A nanobody against secondary thiamine-phosphate synthase

A loop tryptophan, bulky and aromatic, is the most distinctive residue at the site this nanobody approaches on secondary thiamine-phosphate synthase. Helical residues, mostly hydrophobic, make up the other side of the site. All structures and binding outcomes here come from computation, not measurement.

Target sequence: MPQRTITIATRGQGLYEFTSEAEAMVRQAGLEEGLLTIFVRHTSCSLLIQENADPDVKHDLLTFFSRLVPPSSDPSMRWIVHTLEGPDDMPAHIKSALTAVSIGVPIGEGRLVLGTWQGLYLFEHRDQPHRREIVLHISP

Starting nanobody: QVQLQESGGGLVQPGGSLRLSCAASGTTYGLLGMGWYRQAPGKERELVASIILGIFIAYAESVEGRFTISRDNVKNTLYLQMNSLKPEDTAMYYCRDTISDSWGQGTQVTVSS

Modelled complex:
């Protein structure tokens, strides 16, 4: 019971919440206190803990990262040599390197100690749909 | 709101040098994504040089080895050192903040004998 892999089907670049799946696992574990470790088994998506109330926050985050790391076809990205897997591939690796591939969330009173507005998100950086594996691990 | 002001343009002979400056005000810290663009009469605006996160620098092929982009985060200023200038470098030069998608008003560079 201490470890589980979930799969998220993404539909392109975006933030995909999995808070309820993580909360359910923690409830089933029955631990009063502990740590949930979350690990992404990919190099072109990543993890965020971010506001889950206002969709404008997600929109603005996507806009920021797309402006910071444009497609490899953009003139400002001419320094990229890894181009054979499409214009969004190397940018996705860069965005993953700038964000987290593993995060930890404390468990207290038998639940994740998330603030009111905190959601757990997979951050998909590729344009095409993907199936993404996230490993959830509970430790005392 | 980011405001960008270019300076340092002018008339110069072929083979000469100019240093362009772009003063940023309004909110920009660290100058996360900045670039110099140019537009010659009758042509589209083209990237001359960009600097992202202080380490990812790109140059147009026509200026590589002659131009150098740099930044001073204390002064919130972006620079373009232009050496070995050619008549083909004649254009209006613009500073851009990629994050806010803001542009300066431009500074004219004219290279003629």
């Amino acid at each position: 019971m201490p470890q589980r892999t979930i799969t998220i089907a993404t539909r392109g670049q975006g933030l995909y919440e999995f808070t309820s799946e993580a909360e359910a696992m923690v409830r089933q574990a029955g631990l009063e206190e502990g740590l949930l470790t979350i690990f992404v088994r990919h190099t072109s998506c990543s993890l965020l803990i971010q506001e889950n109330a206002d969709p404008d926050v997600k929109h603005d985050l996507l806009t920021f990262f797309s402006r910071l790391v444009p497609p490899s076809s953009d003139p400002s990205m001419r320094w990229i040599v890894h181009t054979l897997e499409g214009p969004d591939d190397m940018p996705a690796h860069i965005k993953s390197a700038l964000t987290a591939v593993s995060i930890g969330v404390p468990i207290g009173e038998g639940r994740l100690v998330l603030g009111t507005w905190q959601g757990l998100y997979l951050f998909e950086h590729r344009d095409q749909p993907h199936r993404r594996e996230i490993v959830l691990h509970i430790s005392p | 709101q980011v405001q960008l002001q270019e300076s340092g343009g002018g008339l110069v002979q072929p083979g000469g040098s100019l240093r362009l400056s772009c003063a940023a005000s309004g909110t920009t810290y660290g100058l996360l994504g900045m670039g110099w663009y140019r537009q010659a009469p009758g042509k589209e605006r083209e990237l001359v040089a960009s600097i992202i996160l202080g380490i990812f620098i790109a140059y147009a092929e026509s200026v590589e080895g002659r131009f150098t982009i740099s930044r001073d985060n204390v002064k919130n200023t972006l620079y373009l050192q232009m050496n070995s200038l050619k008549p083909e470098d004649t254009a209006m030069y613009y500073c851009r903040d990629t994050i806010s998608d803001s542009w300066g008003q431009g500074t004219q560079v004219t290279v003629s004998s």

Numbering runs sequentially along each chain and follows no antibody scheme. The target presents F64, R67, L68 and L98 from helices, and P70 and the stretch from P75 to W79 from loops. At the start, the binder's L32, L53, T98 and I99 meet the helices, while its L47, S50, F56, A58 and E61 meet the loop. Each mutant is compared with the parent, the best design so far. Edits always name binder residues.

1. L32S changes a CDR1 leucine that rests against target F64. Predicted affinity is lower, and the edit is dropped. The mutant cannot be placed reliably on the target; serine is probably too short and polar to cover the aromatic ring as leucine does.

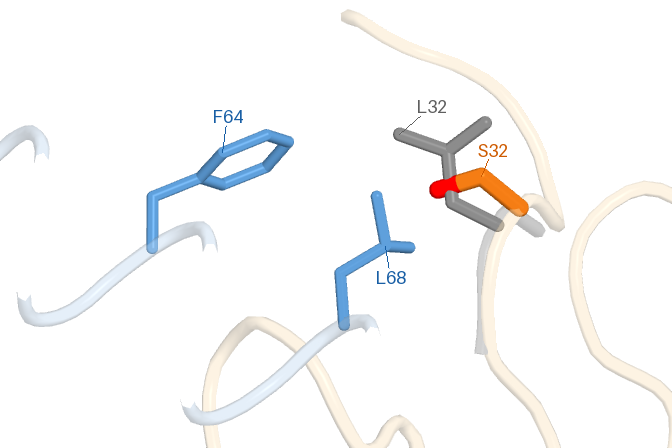
L32S beside target F64 and L68, with the old side chain in gray, the new one in orange and target residues in blue. Throughout, dashed lines are the polar contacts of just the one model drawn; a bond that most other predictions lack is treated as absent in the text.

2. I52Y+I99D alters two isoleucines. I52, in CDR2, grazes target L68, S76 and M77; I99, in CDR3, lies against target F64 and L68 and makes a backbone hydrogen bond with R67. The pair brings a predicted loss and is set aside. No dependable pose emerges. A charge on the hydrophobic patch could be costly, as could crowding by tyrosine, and the two effects cannot be separated.

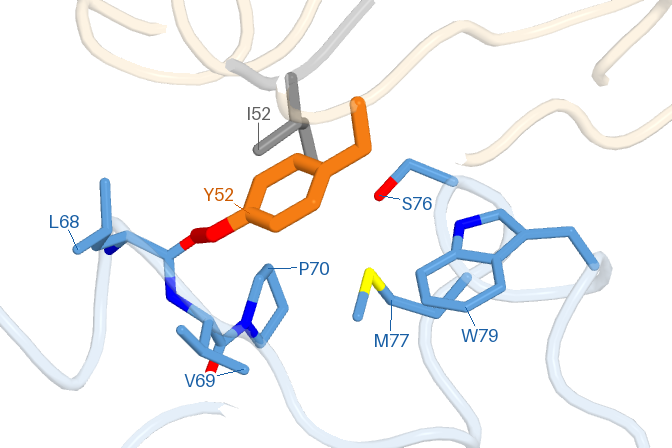
I52Y with target L68, S76, M77 and W79 among its neighbours.

3. G33K+T98F replaces a CDR1 glycine that has no persistent target contact and a CDR3 threonine that leans on target R67. The mutant is a better predicted binder and becomes the parent. K33 lies along target L68 and hydrogen-bonds to S76 and to the backbone of R67 and L68. F98 settles against target S76, while binder L53 loses touch with target L68 and L98. Lysine plausibly suits this spot because its hydrocarbon stem can cover a leucine while its amine reaches oxygen acceptors, though the gain belongs to the pair.

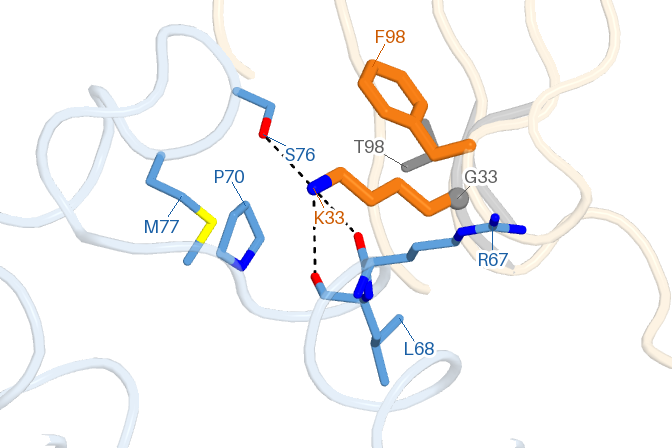
G33K+T98F with target R67, L68, P70, S76 and M77.

4. Y59E exchanges a CDR2 tyrosine that only brushes target R78. Predicted affinity is essentially unchanged, so the parent stays. E59 has a backbone hydrogen bond with R78, but no salt bridge appears. The side chain here seems to contribute little.

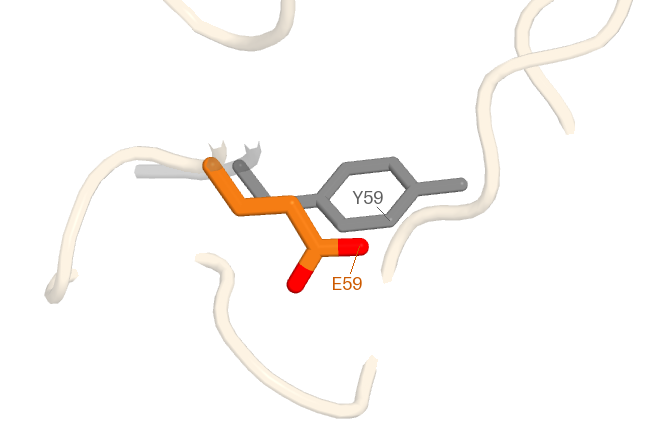
Y59E, with no target residue near enough to be drawn.

5. I52D+F98L changes the isoleucine that skims target L68, S76, M77 and W79, along with the phenylalanine against target S76. A large predicted loss follows, and neither edit is kept. The binding geometry becomes uncertain. Aspartate may be hard to desolvate among mostly nonpolar neighbours, and leucine may fill less space than the ring did.

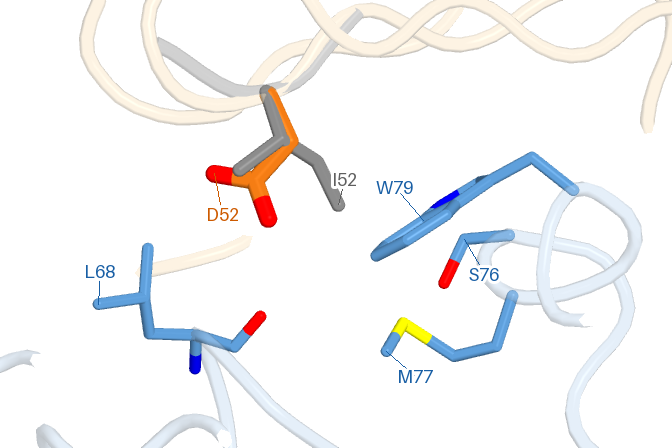
I52D laid onto the parent's pose, near target L68, S76, M77 and W79.

6. Y59F+I99W edits the tyrosine at the fringe of target R78 and the isoleucine now in contact with target F64, R67 and L68. This is computed to be strongly unfavorable, and the parent stands. The model finds no convincing arrangement. Since position 59 tolerates glutamate, the likelier cause is a tryptophan too large for the place isoleucine occupies.

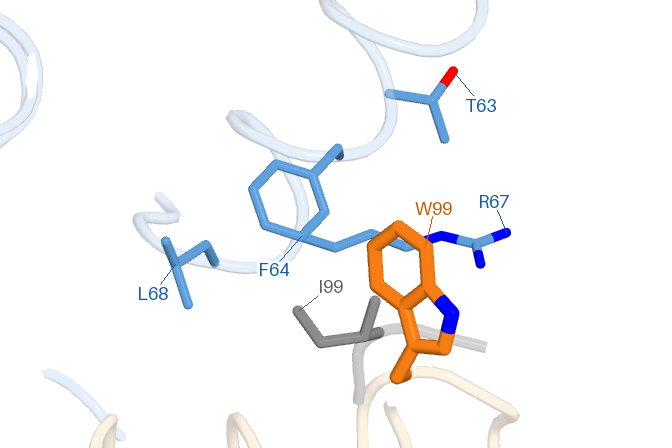
I99W beside target T63, F64, R67 and L68.

7. I57L+F98W replaces a CDR2 isoleucine in marginal contact with target W79 and the phenylalanine resting on target S76. The result, a poorer predicted binder, is not carried forward. L57 still grazes W79 and W98 still meets S76, so the contacts do not explain the decline.

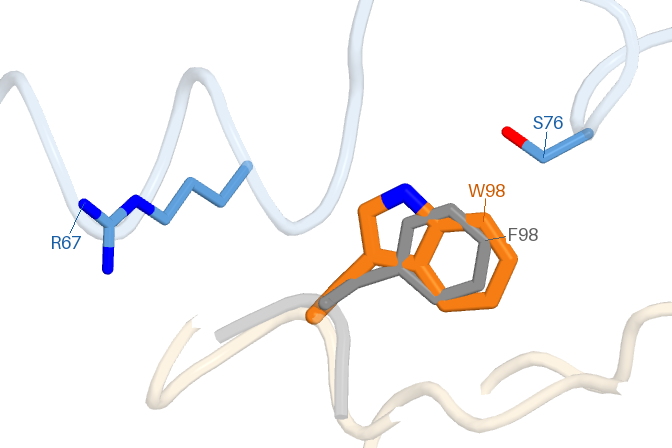
F98W near target R67 and S76.

8. A58V+F98K alters a CDR2 alanine and the CDR3 phenylalanine, both touching target S76. Predicted affinity is much lower, and both edits are discarded. With no trustworthy pose, the cause is open: branched valine may crowd the loop, or lysine may be unwelcome near the positive charges of target R67 and binder K33.

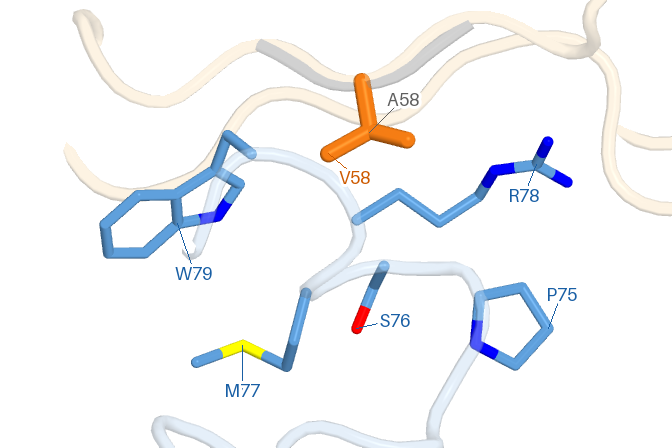
A58V laid onto the parent's pose, beside target P75, S76, M77, R78 and W79.

9. S50I+A58G changes two small CDR2 residues that sit against target S76. The combination gives a large predicted loss and is abandoned. The complex is no longer well defined. Isoleucine may take up room the loop needs, while glycine removes a methyl contact and loosens the backbone.

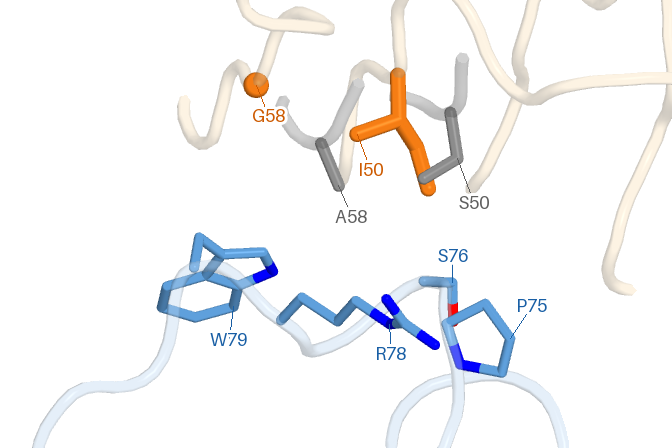
S50I+A58G with target P75, S76, R78 and W79.

10. K33D replaces the lysine that covers target L68 and hydrogen-bonds to S76 and the R67 and L68 backbone. The mutant is a far poorer predicted binder, so lysine stays. No reliable pose remains. This lone edit shows that position 33 matters, probably because a short carboxylate cannot donate hydrogen bonds and is repelled by backbone carbonyls.

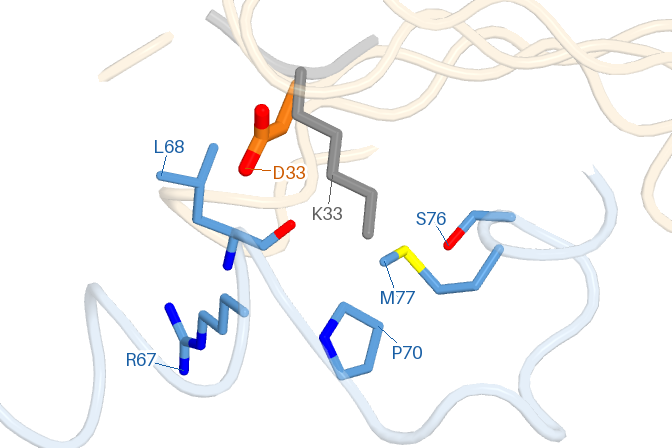
K33D laid onto the parent's pose, near target R67, L68, P70, S76 and M77.

11. K33E+F98Y changes the same lysine, which links target R67, L68 and S76, and adds a hydroxyl to the ring beside S76. The pair is computed to be highly unfavorable and is dropped. The nanobody's placement is again doubtful. Glutamate has more reach than aspartate but the same charge, which could account for the loss without any effect from tyrosine.

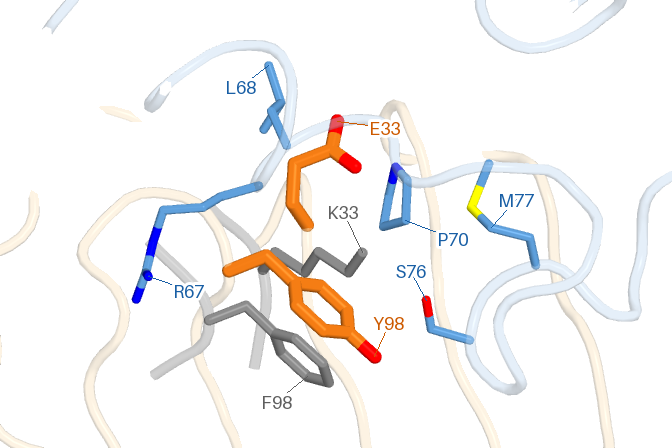
K33E+F98Y with target R67, L68, P70, S76 and M77.

12. Y59S+I99S puts serine in place of both the tyrosine skirting target R78 and the isoleucine against target F64, R67 and L68. Predicted affinity falls sharply, leaving the parent in place. No credible pose is found. Serine at 99 would leave the hydrophobic patch uncovered, which seems the likelier cause given the tolerance seen at 59.

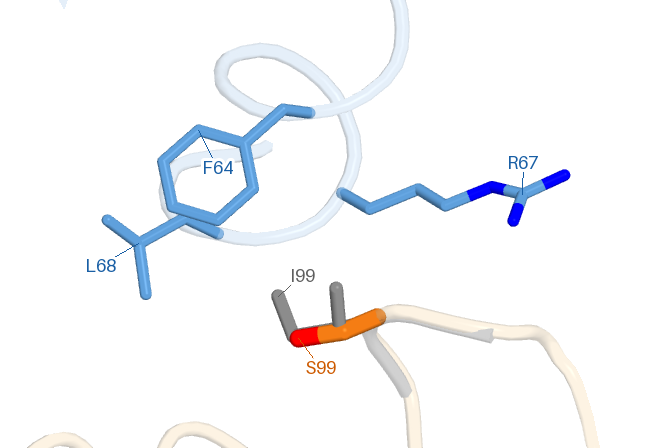
I99S laid onto the parent's pose, beside target F64, R67 and L68.

13. Y29F+L53F edits a CDR1 tyrosine and a CDR2 leucine, neither in lasting contact with the target in this parent. There is a predicted gain, and the mutant becomes the parent. F29 also makes no lasting contact, but F53 reaches target L68 and L98, and binder L32 now touches L68 too. The larger ring probably restores the nonpolar contact that L53 had lost, although a contribution from Y29F cannot be excluded.

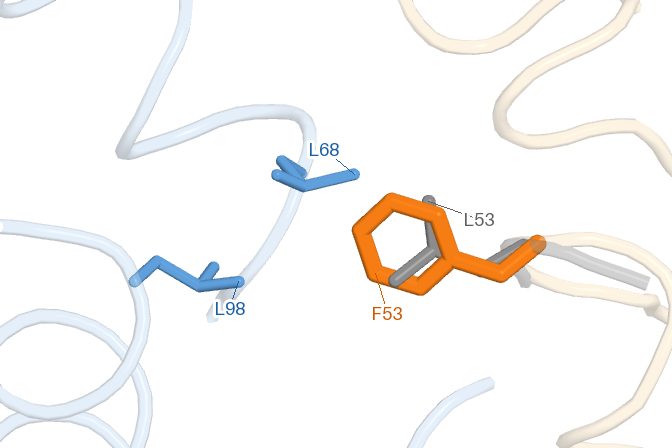
L53F with target L68 and L98.

14. K33Y substitutes an aromatic ring for the lysine that lies on target L68 and hydrogen-bonds to R67, L68 and S76. A large predicted loss results, and lysine is retained. The pose cannot be resolved with confidence. Negative charge is thus not the only difficulty at 33: a rigid ring probably cannot follow the path of lysine or replace its amine.

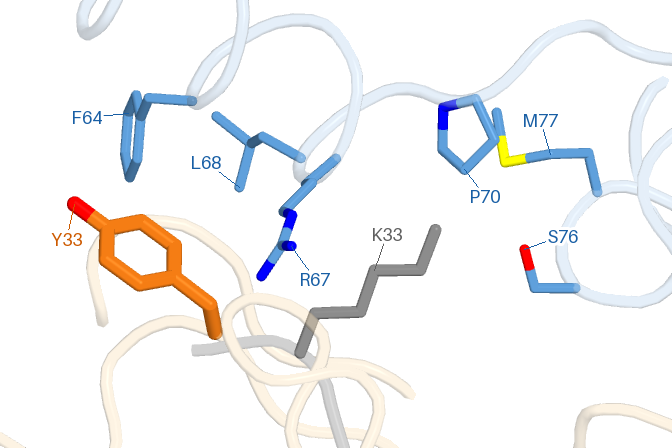
K33Y among target F64, R67, L68, P70, S76 and M77.

15. I52L swaps the isoleucine, which in this parent rests on target W79, for its isomer. The edit is computed to be favorable and is kept. L52 lies against target L68 instead, while binder K33 gives up its hydrogen bond to the R67 backbone and binder I99 its side-chain contact with R67. Moving the branch point outward may improve the nonpolar fit enough to outweigh those losses.

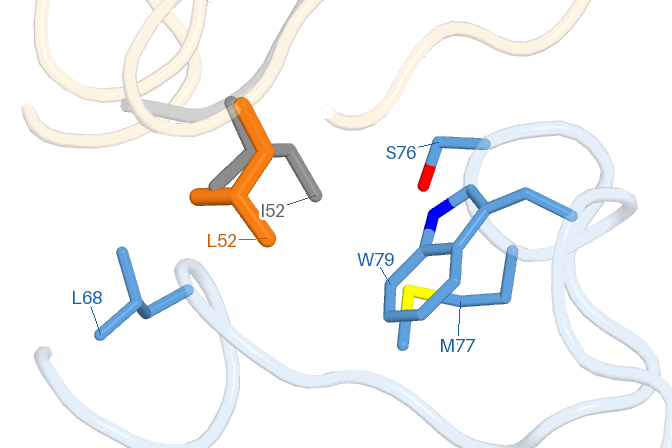
I52L with target L68, S76, M77 and W79.

The best design overall is this last mutant, carrying Y29F+G33K+I52L+L53F+T98F. It is a far better predicted binder than the starting nanobody, and its interface is modelled with moderate confidence.

Final nanobody: QVQLQESGGGLVQPGGSLRLSCAASGTTFGLLKMGWYRQAPGKERELVASILFGIFIAYAESVEGRFTISRDNVKNTLYLQMNSLKPEDTAMYYCRDFISDSWGQGTQVTVSS

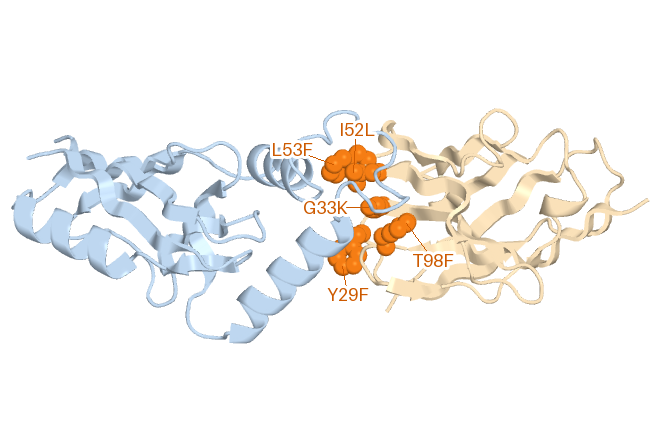
The whole final complex, with the target pale blue, the binder pale orange and side chains that differ from the start as orange spheres.

The predictions favor a binder that surrounds target L68 and covers neighbouring F64 with nonpolar side chains: leucine at binder positions 32 and 52, phenylalanine at 53 and isoleucine at 99. At 33 they favor lysine, whose stem joins this cluster while its amine can bridge the L68 backbone and S76. Along the target loop, the favored design keeps small residues at binder positions 50 and 58 and phenylalanine at 98 against S76, with L47 on P75 and S76 and F56 on W79. Binder position 59 meets target R78 through a backbone hydrogen bond and appears tolerant.

The clearest things to avoid are an acid or tyrosine at binder position 33 and serine at 32. On the weaker evidence of paired edits, the predictions also disfavor aspartate or tyrosine at 52, polar or oversized residues at 99, changes of size at 50 and 58, and replacement of the phenylalanine at 98.